# Nanobody substitutions against a Helicobacter DeoR sensor domain protein

The target is a DeoR C-terminal sensor domain-containing protein from Helicobacter.

Target sequence, which may be one domain of the protein: MIILNHSLLETLEIKLINTKEELENTLPSDFLVIGSLELAKFAKLQGIDYAFLGDGVTKALMASSLGAKYLLCKKLVFAKQMQKIAENYLLDMKIISIIHDEKEIEEIATDGIDGVIFWNN

Starting nanobody, numbered sequentially along the chain: QVQLQESGGGLVQPGGSLRLSCAASGSIVRLYTMGWYRQDPGKGRELVALISISGSTEYAGSVKGRFTISRDNAKNTVYLEMSSLKPEDTAVYYCNAERKDLGFGIKEFWGQGTQVTVSS

The two are predicted to dock like this:
Amino acid sequence: MIILNHSLLETLEIKLINTKEELENTLPSDFLVIGSLELAKFAKLQGIDYAFLGDGVTKALMASSLGAKYLLCKKLVFAKQMQKIAENYLLDMKIISIIHDEKEIEEIATDGIDGVIFWNN
Amino acid sequence: QVQLQESGGGLVQPGGSLRLSCAASGSIVRLYTMGWYRQDPGKGRELVALISISGSTEYAGSVKGRFTISRDNAKNTVYLEMSSLKPEDTAVYYCNAERKDLGFGIKEFWGQGTQVTVSS
Repeated sequence: MIILNHSLLETLEIKLINTKEELENTLPSDFLVIGSLELAKFAKLQGIDYAFLGDGVTKALMASSLGAKYLLCKKLVFAKQMQKIAENYLLDMKIISIIHDEKEIEEIATDGIDGVIFWNN
Repeated sequence: QVQLQESGGGLVQPGGSLRLSCAASGSIVRLYTMGWYRQDPGKGRELVALISISGSTEYAGSVKGRFTISRDNAKNTVYLEMSSLKPEDTAVYYCNAERKDLGFGIKEFWGQGTQVTVSS
């Protein structure tokens, strides 16, 4: 299981990017989160790795095709749905549930989700 | 896709000057550490010069004081100004873009190279 942004492991500077200008001003130390397919394409053209924030299957699959490394899921129902699809099609993109508490990890791991990220967005 | 294209190589006499250019796709020059490397046939690539995202520069000892790396973020282009050229500067010169994205890994891209020959 992948565990991101935990103080005992490695902390991340998570940056939600909303414009091309914001992406162009990012640092390598930033953990980039992108919520639009237009920006995902722009990041791909720059060779920049990113995590995609989404809640729809179509957008998530298009982000996978645009090279997203992670799909960040706000809801466990969506994460479970995308995990089944990712395994069926052997997607390289990893399915990551957004959590706020370590107690959430056990249920998510039991459901076979690729990972979790601690993020209070 | 990331693309790097070098130009400006050629034949020059000892003591001469050349300016190499590296035209990059997208916004690469402002997003990556850019560098020039050179390679003789059958040898590994050797660092010549670097320019960081912040604009800080570094040089190999063999070229310090003779070569200058610079960039133009608006033109998405990196330059290597070479002066007081010596026969030992003869090599294929490569443009490089490198970025270590925390939590994702290292991204590295190379150009095709441009030949510099310093000969009488």

Every structure and every effect on binding described here comes from computational prediction, and none has been measured.

## Trial 1: I28D

I28D ranks far lower than the starting design, which is the first parent. Binder I28 sits in CDR1 and rests against Q46, on a target helix. Aspartate replaces that hydrophobic side chain with a short, charged one, and the variant can no longer be placed reliably on the target. A plausible reading is that a carboxylate is costly to shield from water here, though there are no new contacts to check that against. The parent keeps I28.

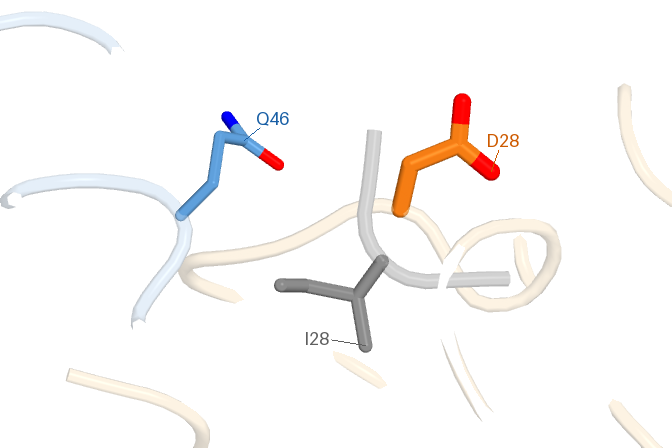
I28D beside target Q46, with the old side chain in gray, the new one in orange and the target in blue. The close-ups each come from a single predicted structure, whose polar contacts are dashed; the text follows the consensus of the predictions, so the two can differ.

## Trial 2: Y32R+I53S+D101H

Y32R+I53S+D101H ranks far lower than the parent and is dropped. In the parent, Y32 in CDR1 hydrogen bonds to the backbone of target Q46 and G47, I53 in CDR2 lies against target P28, and D101 in CDR3 sits near the like-charged target D49.

The variant has no dependable binding mode. Histidine could ease the charge repulsion, but the other substitutions remove an aromatic hydrogen bond donor and a hydrophobic contact, which may cost more. Because they arrive together, the drop cannot be assigned to any one of them.

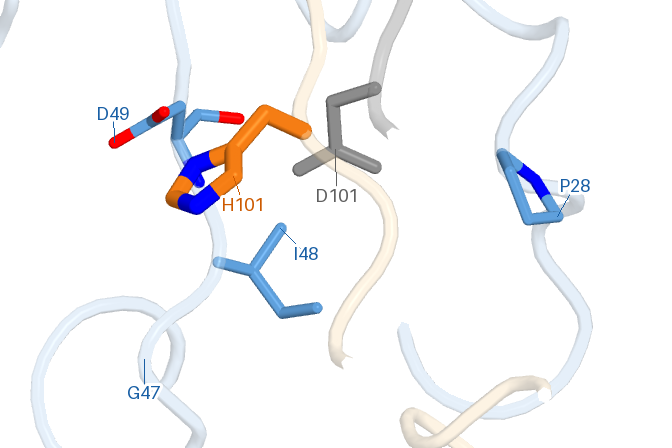
D101H with target P28, G47, I48 and D49, the variant laid onto the parent's pose.

## Trial 3: I28S

With I28S, the design ranks far lower, so isoleucine stays. Serine is small, polar and neutral, and with it in place of the side chain that met target Q46, the prediction fails to settle on a complex. Charge alone is therefore unlikely to explain the aspartate result. Both substitutions remove hydrophobic bulk, which may be needed against Q46 or to hold CDR1 in shape.

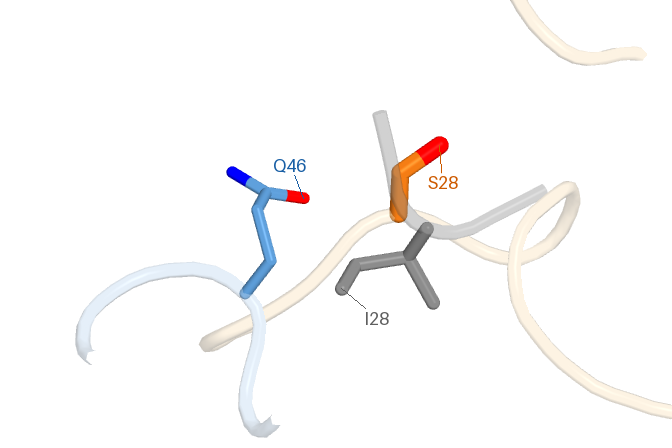
I28S next to target Q46.

## Trial 4: D101G

D101G ranks lower than the parent and is not kept. Glycine removes the binder carboxylate near target D49, which should help electrostatically, yet the variant's position on the target becomes uncertain. It also frees the backbone and offers no side chain to interact with, so a looser CDR3 may outweigh the relief from repulsion.

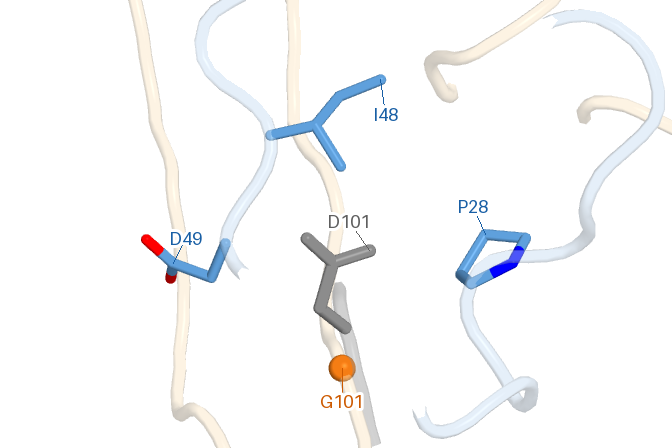
D101G near target P28, I48 and D49.

## Trial 5: K100V+L102F+K107G

The CDR3 combination K100V+L102F+K107G ranks far lower, leaving the parent unchanged. Before the change, binder K100 only grazes target P28. Binder L102 contacts target E10 and S29 and shares a backbone hydrogen bond with P28, while binder K107 lies against target D49 and forms a salt bridge with it.

No trustworthy complex emerges for the variant. Glycine cannot make that salt bridge, which makes K107G a reasonable suspect, but the larger ring at 102 or the branched valine at 100 could also disturb the loop.

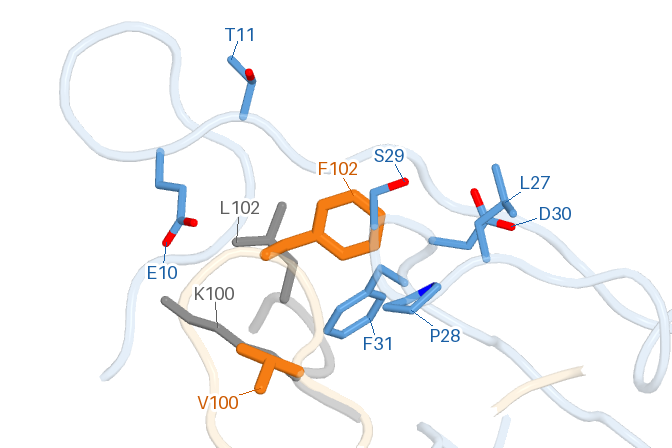
L102F and K100V with target E10, P28, S29 and their neighbors, the variant laid onto the parent's pose.

## Trial 6: I28F

I28F ranks lower, and the parent again keeps isoleucine. The modelled complex is too uncertain to show whether phenylalanine preserves the contact with target Q46. The drop is smaller than with aspartate or serine, which suggests that hydrophobic character counts at this position, but that a large, flat ring fits less well than a branched aliphatic side chain.

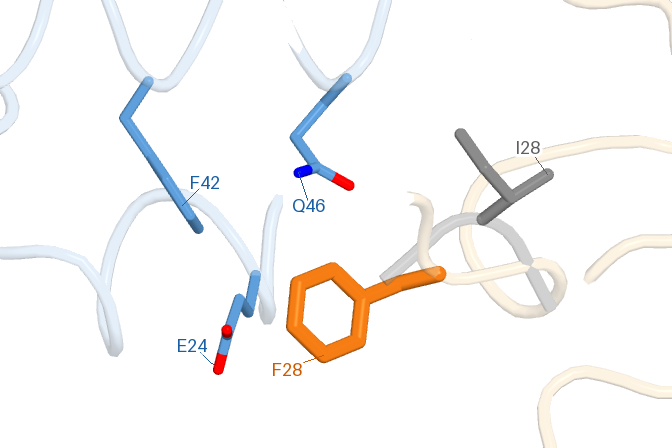
I28F among target E24, F42 and Q46.

## Trial 7: R30I+R99Y+K107S

R30I+R99Y+K107S ranks far lower and is set aside. In the parent, R30 in CDR1 touches target E24 and hydrogen bonds to N25. In CDR3, R99 hydrogen bonds to the backbone of target L27 and lies along P28 and I48, and K107 pairs with target D49.

The variant finds no convincing placement. It gives up three positive charges facing a surface that includes the acidic E24 and D49, so poorer charge complementarity is a likely contributor, although the individual effects cannot be separated.

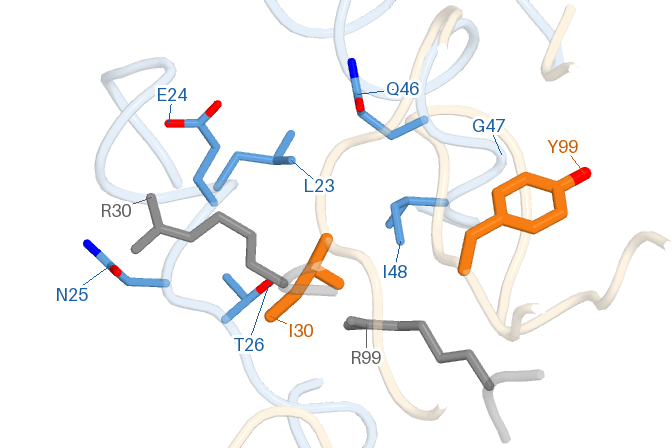
R99Y and R30I with target E24, N25, I48 and nearby residues, the variant laid onto the parent's pose.

## Trial 8: Y32W

The Y32W variant ranks lower than the parent, so tyrosine is retained. Binder Y32 hydrogen bonds to the backbone of target Q46 and G47, whereas with tryptophan the binding mode is unresolved. Tryptophan is still aromatic and can donate a hydrogen bond, but its ring is larger and its donor points elsewhere. The site probably depends on tyrosine's particular reach and geometry.

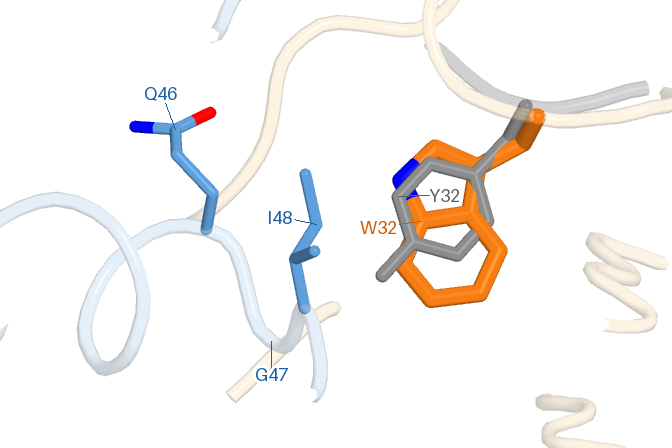
Y32W beside target Q46, G47 and I48.

## Trial 9: G103L

G103L ranks far higher and becomes the new parent. Binder G103, in CDR3, makes only glancing contact with target F31 and Y70. Leucine reaches target L12 and F31, laying an aliphatic side chain on a hydrophobic patch that glycine has no means to cover. Burying that patch is the likeliest source of the gain.

The rest of the interface adjusts too. Binder R30 gains a salt bridge with target E24, while binder L102, F104 and K107 lose their close packing against target S29, Y50 and D49, respectively.

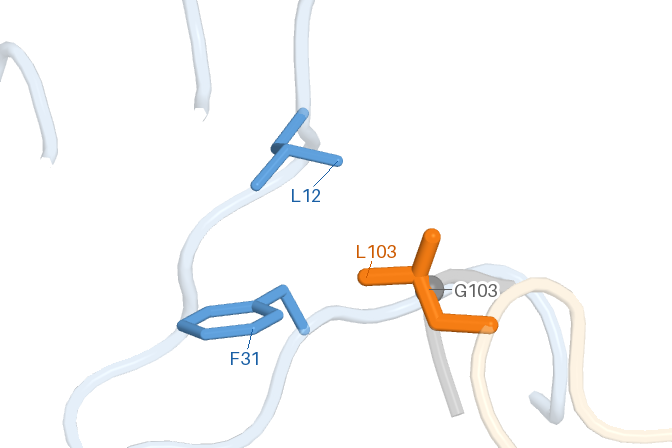
G103L with target L12 and F31.

## Trial 10: I28V+L31F+L102P

I28V+L31F+L102P ranks higher than the parent, and all three substitutions carry forward alongside G103L. In CDR1, binder L31 contacts target L23, E24, Q46 and I48. Phenylalanine keeps these neighbors and also reaches target F42, an aromatic partner. Binder V28 remains branched and hydrophobic but only brushes target Q46.

In CDR3, P102 rests against target S29, and the backbone hydrogen bond that L102 made with target P28 is gone. Binder S27 also loses its hydrogen bond and packing with target E24, and binder Y32 loses a contact with target I48. Fuller packing at 31 or a loop stiffened by proline could outweigh these losses, but neither is tested alone.

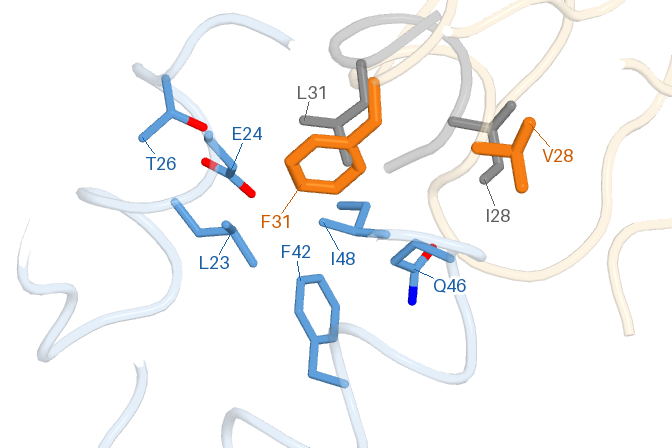
L31F and I28V with target L23, E24, T26, F42, Q46 and I48.

## Trial 11: D101Q

With D101Q the design ranks higher, and it takes over as the parent. Binder D101 holds a negative charge close to target D49. Glutamine instead fits against target P28 and D49 and hydrogen bonds to the D49 backbone.

Glycine also removed this charge, in an earlier parent, and ranked lower. The benefit therefore seems to come from replacing the repulsion with a useful interaction, which a neutral amide with a little more reach can supply.

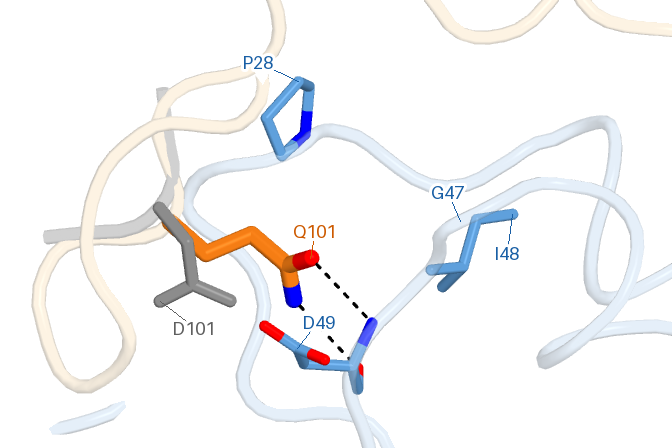
D101Q with target P28, G47, I48 and D49.

## Trial 12: Y32H

Y32H ranks far lower than the parent and is discarded. Tyrosine's hydrogen bonds to the backbone of target Q46 and G47 disappear, and histidine makes only faint contact with target P28.

CDR1 also rearranges. The backbone hydrogen bond to target Q46 passes from binder S27 to G26, and binder V28 moves against target L23 and E24. Binder R30 loses its contact with target E24, as does binder F31 with target L23. Histidine is probably too short to stand in for the phenol, and taken with Y32W, this suggests that tyrosine anchors the loop.

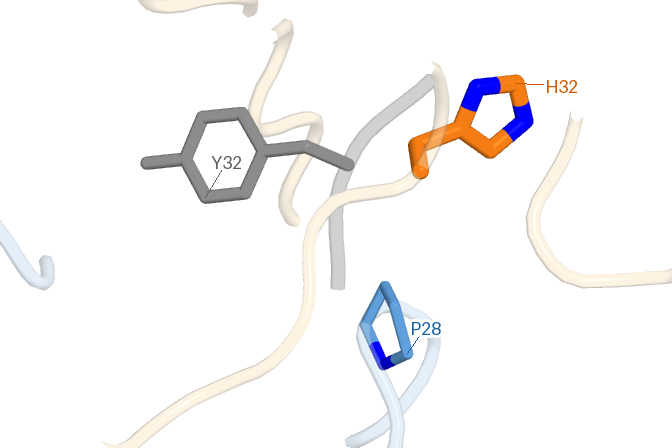
Y32H near target P28, with the parent binder laid onto the variant's pose.

## Trial 13: L103G

The reversion L103G ranks far lower, so leucine stays. In this parent, binder L103 covers target L4, L12 and F31. Glycine gives that up and makes a backbone hydrogen bond to target Y70. Binder F104 regains target Y50, while binder Q101 loses target P28.

The new contacts apparently cannot make up for uncovering the hydrophobic patch. Leucine now outranks glycine by a wide margin in two different backgrounds, which is good evidence that the predictions depend on this side chain.

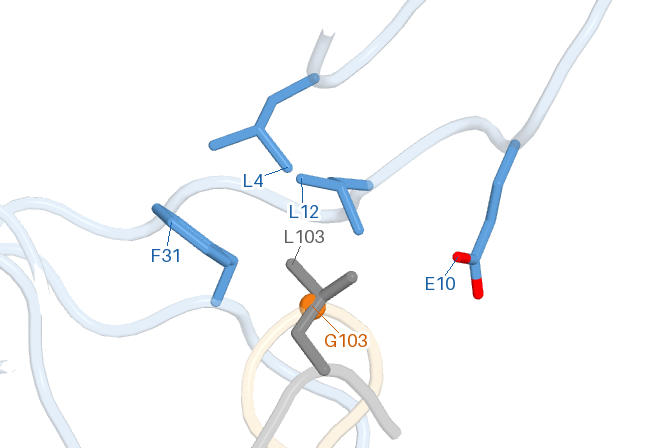
L103G with target L4, E10, L12 and F31.

## Trial 14: R30N

R30N ranks about level with the parent, which keeps arginine. Binder R30 lies against target E24, and the shorter, neutral asparagine hardly reaches it. Binder Q101 also loses its contact with target P28. Neither contact seems to contribute much in this background, and the R30 salt bridge seen after G103L is already absent from this parent. Sitting beside an opposite charge does not by itself make a residue important.

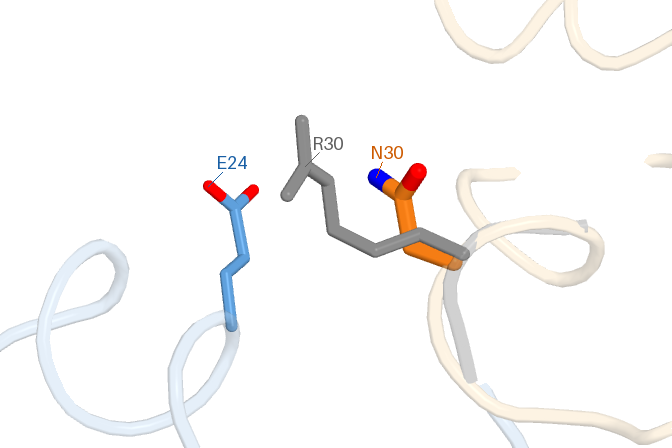
R30N beside target E24.

## Trial 15: Q101L

Q101L ranks far lower than the parent and is not adopted. Binder Q101 contacts target P28 and D49 and hydrogen bonds to the D49 backbone, but with leucine the nanobody has no well-defined position on the target. Leucine is of broadly similar size and lacks the amide. It may leave the target's backbone and carboxylate facing a nonpolar group, which points to hydrogen bonding as the main reason glutamine suits this site.

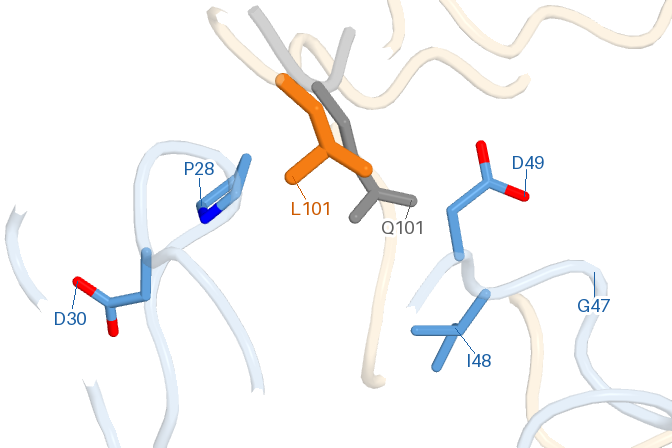
Q101L among target P28, D30, G47, I48 and D49.

## The final design and what the target wants

The best design is the parent established in trial 11, carrying I28V+L31F+D101Q+L102P+G103L. It ranks far higher than the starting nanobody, and its interface is predicted with confidence.

Final sequence: QVQLQESGGGLVQPGGSLRLSCAASGSVVRFYTMGWYRQDPGKGRELVALISISGSTEYAGSVKGRFTISRDNAKNTVYLEMSSLKPEDTAVYYCNAERKQPLFGIKEFWGQGTQVTVSS

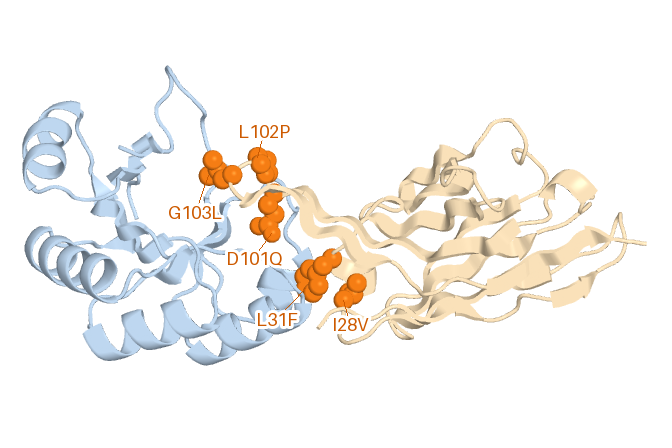
The whole final complex, with the target in pale blue, the binder in pale orange and the side chains that differ from the start as orange spheres.

In CDR3, the predictions most clearly favor a hydrophobic side chain at binder position 103, where leucine covers target L4, L12 and F31. At 101 they favor glutamine, a neutral residue able to hydrogen bond to the backbone of target D49. In CDR1 they favor tyrosine at 32, reaching the backbone of target Q46 and G47, and a branched aliphatic residue at 28.

Binder F31, against the target helices around L23 and F42, and binder P102, against target S29, are supported only as part of a combination with V28. The modelled interface also includes binder F104 against target F31, D49, K69 and Y70, binder I53 and R99 against target P28, and the salt bridge from binder K107 to target D49. None of these is changed alone, so keeping them is a cautious default. Binder position 30 looks more tolerant, since it accepts asparagine with little change.

The predictions argue against glycine at 103, and against aspartate, glycine or leucine at 101. They also disfavor small polar, acidic or bulky aromatic residues at 28, replacing Y32 with histidine or tryptophan, and combinations that strip several basic residues from the binding loops at once.